# An antibody Fv against an Algoriphagus DUF4440 protein

The target is a DUF4440 domain-containing protein from Algoriphagus, possibly just one domain of it. Its site combines hydrophobic strand residues, a short helical stretch and loops bearing both charged and nonpolar side chains.

Target sequence: MQNFLIVLSFIFLFQSKPPELEYSLLNQVVGENGIKSIRSEFYSPKDKFRTYGEFSLAFERDILDPTKSFNLDSLFTGQQIRAFEQSLQTEKPKKVKPKMIQAQLSKTGYQLSFPLIQEGKNEEIYGLVFENVMSMESGGVILKLYRKEGKKWTLLHQTYVAIS

Starting antibody: VH: EVQLQQSGPELVKPGASVKISCKASGYSFNIYLMNWVKQSPEKSLEWIGEMDSFFDIITYNQNFKAKATLTVDQSSSTAYMQLKSLTSEDSAVYYCARMELPGFFLVYLGLSVWGTGTTVTVSS VL: DIQMTQSPASLSASVGATVTITCRTSENINNRVAWYQQRQGKSPQLLVYAASNLADGVPSRFSGSGSGTQYSLKINSLQSEDVARYYCQHYIRLPLTFGGGTQLEIK

Here is the predicted structure of the unmutated complex.
């Protein structure tokens, strides 16, 4: 009995946990934008950035209010910004888990990246999401930065990454 | 190469309106962040406004809010600026200029492509 | 609005010289600065973006530098075709503003 309980405890401790923070952010993005359907595969930004420091230059004016600019250095150290850059190159889940997402899965339409979750200054939790907005006429990739505030995420900034 | 071809010169009377066109052509064309700039006879440059036609967001210089109206026709790849209630102070060369969005560099490239310019002359 | 103070207003130099045009800004613009060349009777053309990046097709004798509130455009080995008016401009946010311009002439 006691050895069985010990084994169960170790098995539970070493099981991979569901990506709850990532899906809480994804579901907020889906809900806030009225997105009913997303692509079943995550957008991968891997290998899209060619040079060191490109992410630190992401302090562009906001899309919805271009009279505002944003300074990422106020929220992250240089080392933490580097960690974001490096995480763009790491392996991520490729497929959206149907049971964890509050949207229908499709082969076309809105595509989200698997969120990058990182601590900033003062132990605040941030999430970074790429949105691949595809249509028959145009396409674009938008970068969004969120801060976790209790059970919700607050959108702090969004900027164009690519548009065609 | 992307080109921005503007409509020809305008000679008009005070109080009239003009509508300047800016047609984009080229292989990989877009007009999503089209800007308009006034160049005075003294050669100073003054920003008039920007049309973000991907999200339909227009931002005007406060000095031009009552003067200029920006529109776009995506199907013809043409941006427009209408200037109304013209006075001699509006006599200038007007440029469209596209702010080209970066690929995956996360940096705007400044006003990377400029139109051919449209001279507006307001006479009594 | 962000003020762009460009100097000098005019500049005369010999072919082969090195010249520098400067732009001071009323606040930190985090390298979101562009430089334009306008030859007489022509539209402006982008030379430099993001303070130090040369636009495609711009000769390597042009270079941009600076940070914070001070930026410079440098022309090495000045050539006769460099006679033009030069403008700095910030694009960190709207409204966009331009420097007053520099008229460059050959002695």
């Amino acid at each position: 009995m006691q050895n069985f309980l010990i084994v169960l405890s170790f098995i539970f401790l070493f099981q991979s946990k569901p990506p709850e923070l990532e899906y809480s952010l994804l579901n907020q993005v889906v809900g806030e934008n009225g997105i009913k359907s997303i692509r079943s595969e995550f957008y991968s930004p891997k290998d899209k950035f060619r040079t060191y420091g490109e992410f630190s230059l992401a302090f562009e004016r906001d899309i919805l209010d271009p009279t505002k600019s944003f300074n990422l250095d106020s929220l992250f150290t240089g080392q933490q910004i580097r960690a974001f850059e490096q995480s763009l190159q790491t392996e991520k889940p490729k497929k959206v888990k149907p049971k964890m997402i509050q949207a229908q899965l499709s082969k076309t339409g809105y595509q989200l990246s698997f969120p990058l979750i990182q601590e900033g200054k003062n132990e605040e939790i941030y999430g970074l999401v790429f949105e691949n907005v595809m249509s028959m006429e145009s396409g674009g990739v938008i970068l969004k930065l969120y801060r976790k505030e209790g059970k919700k995420w607050t959108l702090l900034h969004q900027t164009y990454v690519a548009i065609s | 190469e992307v080109q921005l071809q503007q409509s020809g010169p305008e000679l008009v009377k005070p109080g009239a309106s003009v509508k300047i066109s800016c047609k984009a052509s080229g292989y990989s064309f877009n007009i999503y962040l089209m800007n308009w700039v006034k160049q005075s006879p003294e050669k100073s440059l003054e920003w008039i406004g920007e049309m973000d036609s991907f999200f339909d967001i227009i931002t005007y210089n406060q000095n031009f809010k009552a003067k200029a109206t920006l529109t776009v026709d995506q199907s013809s790849s043409t941006a427009y600026m209408q200037l109304k209630s013209l006075t001699s102070e509006d006599s200038a060369v007007y440029y469209c200029a596209r702010m080209e969005l970066p690929g995956f560099f996360l940096v705007y490239l400044g006003l990377s492509v400029w139109g051919t310019g449209t001279t507006v002359t307001v006479s009594s | 609005d962000i003020q762009m103070t460009q100097s000098p207003a005019s500049l005369s130099a010999s072919v082969g010289a090195t010249v520098t045009i400067t732009c001071r800004t009323s606040e930190n613009i985090n390298n979101r600065v562009a430089w334009y060349q306008q030859r007489q009777g022509k539209s402006p053309q982008l030379l430099v973006y993001a303070a130090s990046n040369l636009a495609d097709g711009v000769p390597s004798r042009f270079s941009g530098s600076g940070s914070g509130t001070q930026y410079s455009l440098k022309i090495n080995s000045l050539q006769s075709e460099d006679v033009a008016r030069y403008y700095c401009q910030h694009y960190i946010r709207l409204p966009l503003t331009f420097g007053g311009g520099t008229q460059l002439e050959i002695k």

All structures and binding effects here are model predictions, not experimental findings. Numbering runs sequentially along each chain. Antibody residues are marked heavy or light, and all others belong to the target. Each variant is built on the running best, initially the starting antibody, and compared with it.

## The heavy loops and the target's strands

What comes of proline in place of heavy Phe54, glycine in place of heavy Pro102, phenylalanine in place of heavy Leu106 and alanine in place of light Leu94?

They are predicted to destabilize the complex greatly. The variant cannot be placed reliably, so its contacts are unknown. It risks the packing of heavy Phe54 on Tyr160 and Ile163, heavy Leu106 on Phe49 and Val161, and light Leu94 on the loop around Pro66.

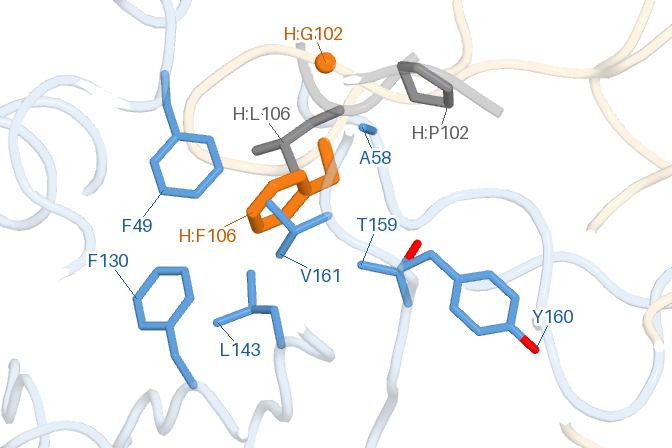
Phenylalanine in place of heavy Leu106 and glycine in place of heavy Pro102 near Phe49, Tyr160 and Val161, with old side chains gray, new ones orange and target residues blue. Only one of the repeated predictions is pictured each time, with dashes for its possible hydrogen bonds; the text counts only contacts that most of the models share.

What about leucine in place of heavy Phe54, lysine in place of heavy Ile57, phenylalanine in place of heavy Pro102 and aspartate in place of heavy Phe104?

Destabilization is predicted. The aspartate forms a salt bridge with Lys48 but gives up packing on Phe49 and Val161. The leucine loses Ile163, the lysine trades packing on Ile63 and Leu64 for Pro66 and a hydrogen bond to the Leu64 backbone, and the new phenylalanine finds no steady partner. Exposed polar contacts may poorly repay lost hydrophobic ones.

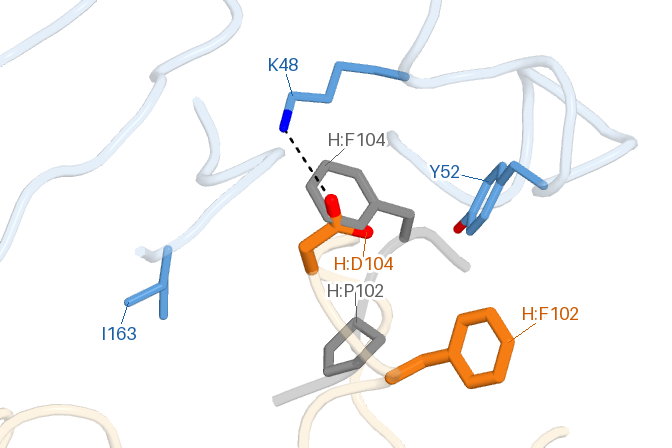
Aspartate in place of heavy Phe104 and phenylalanine in place of heavy Pro102 near Lys48 and Ile163, with the old binder laid onto the new pose.

How does the complex take tyrosine in place of heavy Asp52 and asparagine in place of light Arg32?

It is predicted to be strongly destabilized, and no dependable arrangement emerges. Heavy Asp52 in CDR-H2 had hydrogen-bonded to Tyr160, and light Arg32 had formed a salt bridge with Glu60. A bulky ring may not fit the aspartate's space, though the two effects cannot be separated.

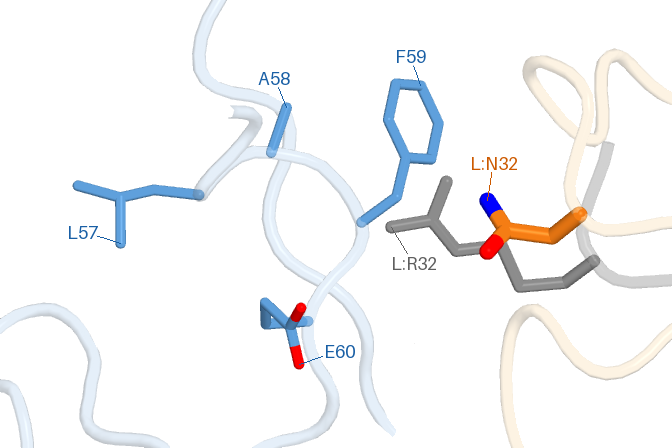
Asparagine in place of light Arg32, near Leu57 and Glu60.

What follows from lysine in place of heavy Tyr32, leucine in place of heavy Thr59, leucine in place of heavy Phe104 and alanine in place of light Arg93?

The set is predicted to destabilize the complex severely, leaving its geometry uncertain. Heavy Tyr32 had rested on Ile163, heavy Phe104 on Lys48, Phe49 and Val161, and light Arg93 on Thr67 and Lys68. Disturbing these separate patches together may be too much.

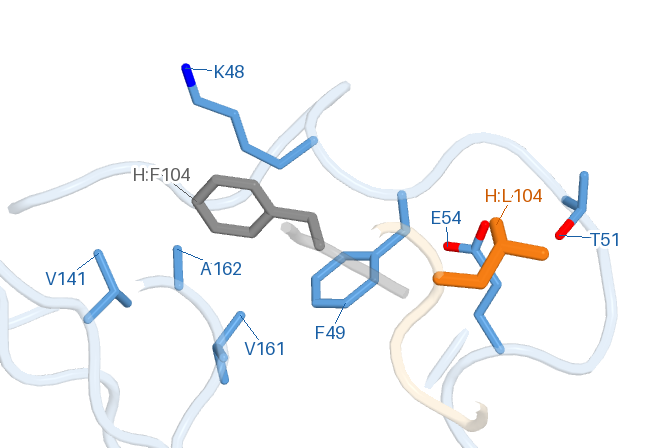
Leucine in place of heavy Phe104 near Lys48, Phe49 and Val161, with the variant laid onto the earlier pose.

## Around Glu60, Arg61 and Tyr160

What happens with asparagine in place of heavy Asp52, aspartate in place of heavy Phe104, glycine in place of heavy Tyr108 and lysine in place of light Arg93?

These mutations are predicted to destabilize the complex. The binder shifts, the asparagine lacks the hydrogen bond to Tyr160, and the glycine loses the tyrosine's hold on Glu60 and Arg61. The lysine keeps the arginine's partners and the new aspartate pairs with Lys48, apparently without making up the loss.

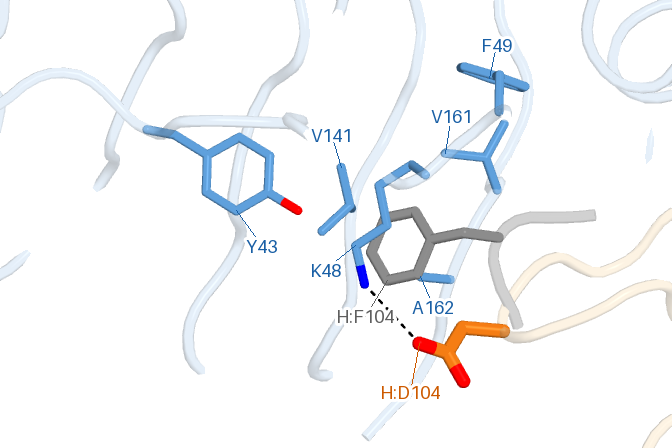
Aspartate in place of heavy Phe104, near Lys48, Phe49 and Val161.

And asparagine in place of heavy Tyr32, leucine in place of heavy Phe54, phenylalanine in place of heavy Tyr108 and tyrosine in place of light Leu94?

A large destabilization is predicted. The asparagine preserves the old contacts, but the leucine loses Ile163 and the phenylalanine leaves Glu60 for Tyr160. The light-chain tyrosine gains a hydrogen bond to Arg61 while losing the backbone pairing with Pro66. Backbone hydrogen bonds to Glu60 and Pro66 may help position the antibody, and both disappear.

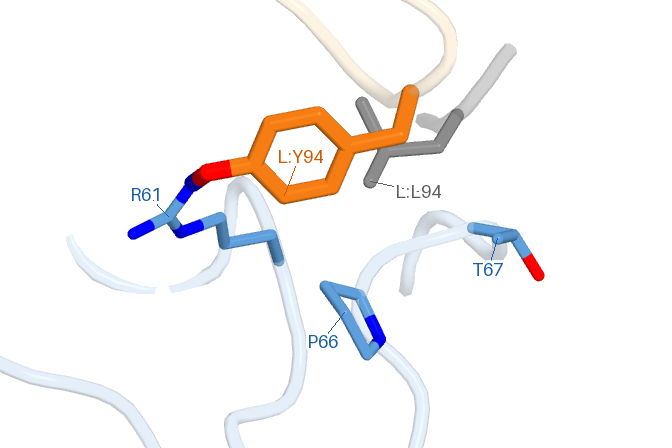
Tyrosine in place of light Leu94, beside Arg61, Pro66 and Thr67.

What is the effect of tryptophan in place of heavy Phe55, asparagine in place of heavy Leu101, asparagine in place of heavy Gly103 and threonine in place of light Arg93?

They are expected to destabilize the complex sharply, and the model settles on no convincing placement. Heavy Phe55 had nestled against Ile63, Ile142 and Tyr160, and heavy Leu101 against Tyr160 and Ile163. A larger ring could crowd this nonpolar patch, and an amide could be costly to bury there.

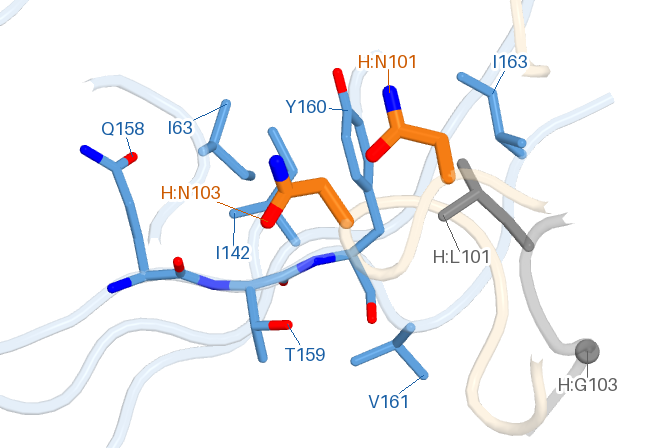
Asparagine in place of both heavy Gly103 and Leu101 near Tyr160, Val161 and Ile163, with the variant laid onto the earlier pose.

Do tyrosine in place of heavy Phe55 and serine in place of light Arg32 make a difference?

Predicted stability is essentially unchanged, so the running best stays. The tyrosine covers the same patch as the phenylalanine. The serine gives up the Glu60 salt bridge and heavy Phe104 loses some packing, suggesting that neither is indispensable.

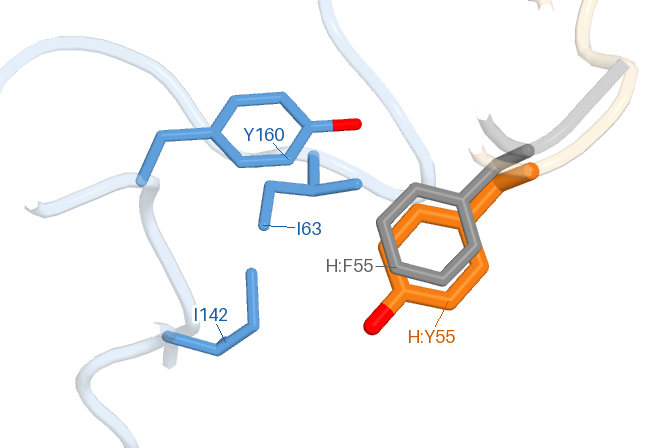
Tyrosine in place of heavy Phe55, against Ile63, Ile142 and Tyr160.

What of valine in place of heavy Leu33, tyrosine in place of heavy Phe55, tyrosine in place of heavy Phe105 and lysine in place of light Arg32?

This combination is predicted to destabilize the complex greatly, with no trustworthy structure to inspect. Heavy Leu33 and Phe105 had only grazed the target, and the previous variant tolerated both tyrosine at heavy 55 and loss of light Arg32. The contacts do not explain the result.

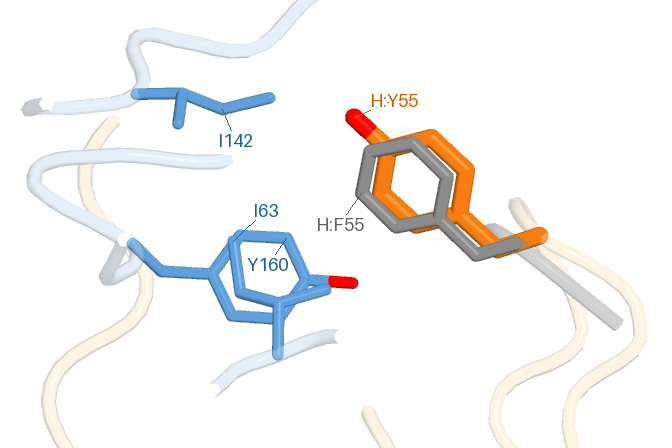
Tyrosine in place of heavy Phe55 near Ile63, Ile142 and Tyr160, with the variant laid onto the earlier pose.

## CDR-H3 and the target's C-terminal end

How do valine in place of heavy Tyr32, phenylalanine in place of heavy Gly103, tyrosine in place of heavy Phe104 and tryptophan in place of heavy Phe105 fare?

They are predicted to stabilize the complex, and all four enter the running best. Where glycine offered almost no contact, the phenylalanine packs on Val141, Ala162 and Ser164. The tryptophan reaches Arg50, while the tyrosine makes only glancing contact. The valine keeps Ile163 but drops a hydrogen bond to the Ser164 backbone. Added packing plausibly outweighs the losses, though no mutation can be credited alone.

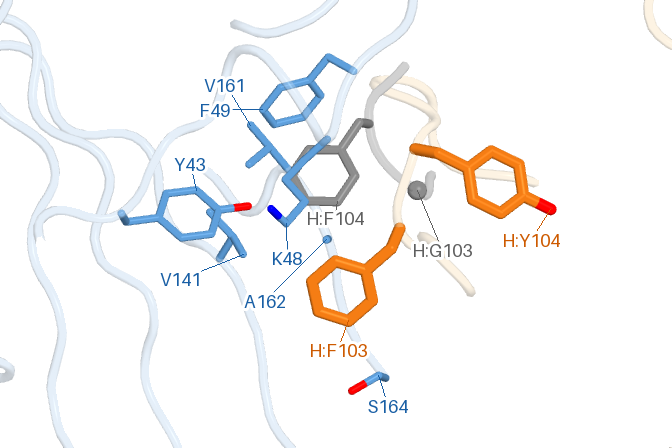
Tyrosine in place of heavy Phe104 and phenylalanine in place of heavy Gly103, near Lys48, Val141, Ala162 and Ser164.

What results from tryptophan in place of heavy Ser28, tyrosine in place of heavy Phe54, leucine in place of heavy Phe103 and arginine in place of heavy Tyr108?

The complex is predicted to be destabilized. The leucine keeps none of the phenylalanine's packing. The arginine forms a salt bridge with Glu60 and a hydrogen bond to Thr159, but sits near Arg61, where like charges may repel. The tryptophan makes no lasting contact, and the tyrosine stays on Val133, the current partner of heavy Phe54.

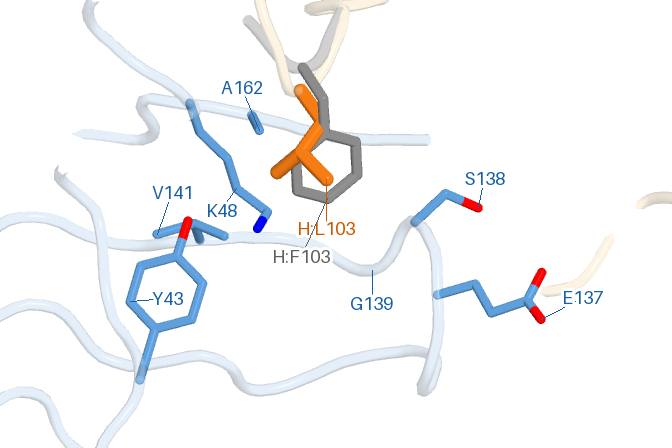
Leucine in place of heavy Phe103, near Val141 and Ala162.

What do isoleucine in place of heavy Phe103 and leucine in place of heavy Tyr108 do?

The pair is predicted to destabilize the complex. The leucine packs on Glu60 and Arg61 and hydrogen-bonds to Glu60 through its backbone, but the isoleucine only brushes Ile163. Heavy Leu101 also loses its backbone pairing with Ile163. Together with the previous variant, this suggests heavy 103 needs a ring's reach.

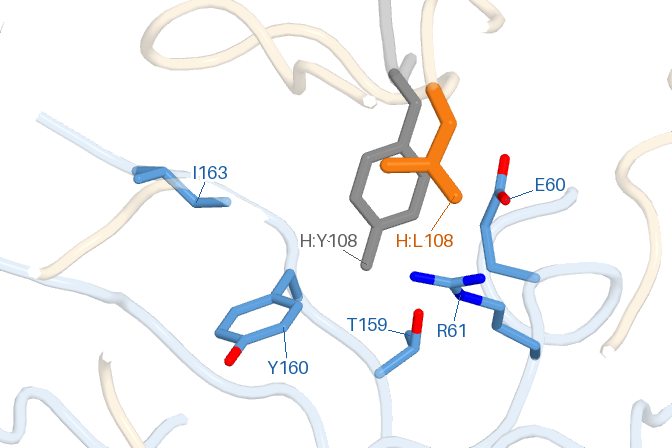
Leucine in place of heavy Tyr108, near Glu60 and Arg61.

## The target's loops and the edges of the site

What changes with arginine in place of light Asn30 and phenylalanine in place of light Ile92?

Predicted stability stays about level, and neither mutation is kept. The arginine skims Ser56 and Phe70 where asparagine skimmed Leu57, and the phenylalanine firms up a faint contact with Ser69. Both positions appear peripheral.

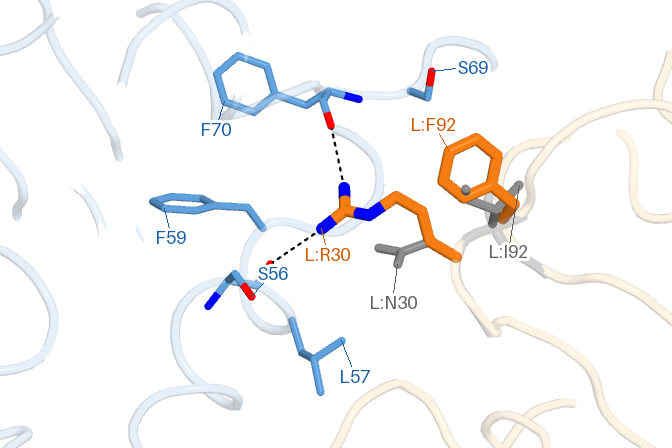
Arginine in place of light Asn30 and phenylalanine in place of light Ile92, near Ser56, Ser69 and Phe70.

Where do methionine in place of heavy Ile57 and glutamate in place of heavy Trp105 lead?

Stabilization is predicted, and both join the running best. The methionine keeps Leu64 but loses Ile63, and the glutamate gives up Arg50 and scarcely meets Lys48. The gain may instead come from a shift of the binder: heavy Ile31 now packs on Tyr160 and Ala162, and heavy Phe54 on Met136, although heavy Val32 and Leu33 lose packing.

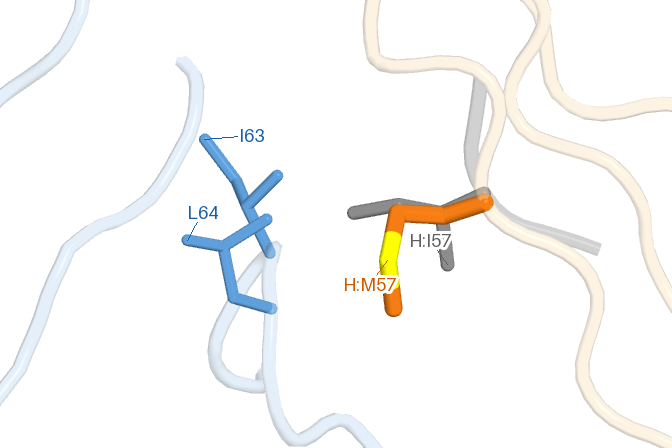
Methionine in place of heavy Ile57, beside Ile63 and Leu64.

How about alanine in place of heavy Pro102 and phenylalanine in place of light Leu94?

These are predicted to destabilize the complex substantially, and the binding geometry becomes unclear. Heavy Pro102 had hardly met Ala162, so any role probably lies in shaping CDR-H3. Light Leu94 had packed on Arg61 and Pro66 and paired with the latter's backbone, a fit that a ring may disrupt.

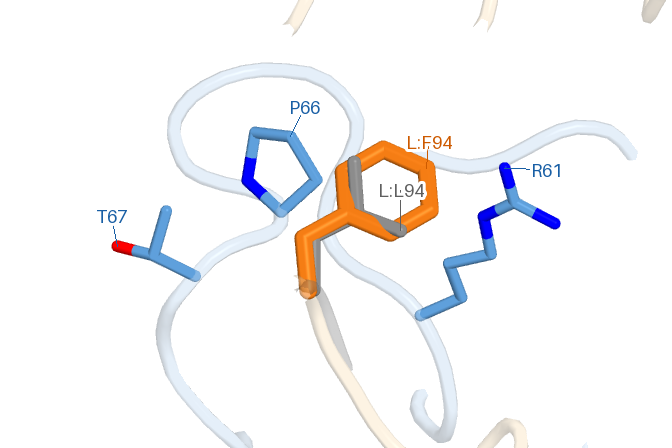
Phenylalanine in place of light Leu94, near Arg61, Pro66 and Thr67.

## What the target wants

The best design overall is the variant that introduced heavy Met57 and Glu105, and it also carries heavy Val32, Phe103 and Tyr104. Its interface is modelled with confidence, and its complex is predicted to be far more stable than the starting one.

Final antibody: VH: EVQLQQSGPELVKPGASVKISCKASGYSFNIVLMNWVKQSPEKSLEWIGEMDSFFDMITYNQNFKAKATLTVDQSSSTAYMQLKSLTSEDSAVYYCARMELPFYELVYLGLSVWGTGTTVTVSS VL: DIQMTQSPASLSASVGATVTITCRTSENINNRVAWYQQRQGKSPQLLVYAASNLADGVPSRFSGSGSGTQYSLKINSLQSEDVARYYCQHYIRLPLTFGGGTQLEIK

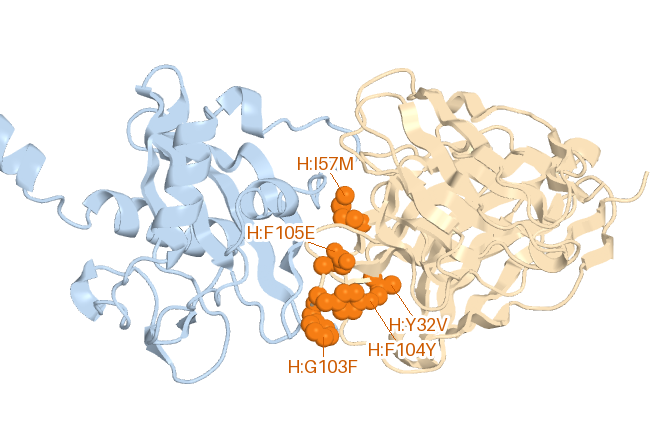
The whole final complex, with the target pale blue, the binder pale orange and side chains that differ from the start as orange spheres.

The predictions favor hydrophobic cover from Tyr160 to the target's C-terminus, supplied by heavy Ile31, Leu101 and an aromatic ring at heavy 103. They favor phenylalanine at heavy 55 against Ile63, Ile142 and Tyr160, with tyrosine tolerated in one variant. Nonpolar heavy Phe54, Met57, Leu106 and Val107 extend the packing to Met136, Leu64, Phe49 and Leu57.

Polar contacts complete the modelled fit: heavy Asp52 with Tyr160, heavy Glu50 with Arg61, and the backbones of heavy Tyr108 and light Leu94 with Glu60 and Pro66. The salt bridge from light Arg32 to Glu60 seems more dispensable.

The predictions argue against aliphatic replacements for heavy Phe103, aspartate at heavy 104 and positive charge near Arg61. They also favor keeping heavy Asp52, Phe54, Pro102 and Tyr108 and light Leu94, since every variant altering them is predicted to destabilize the complex, though always alongside other mutations.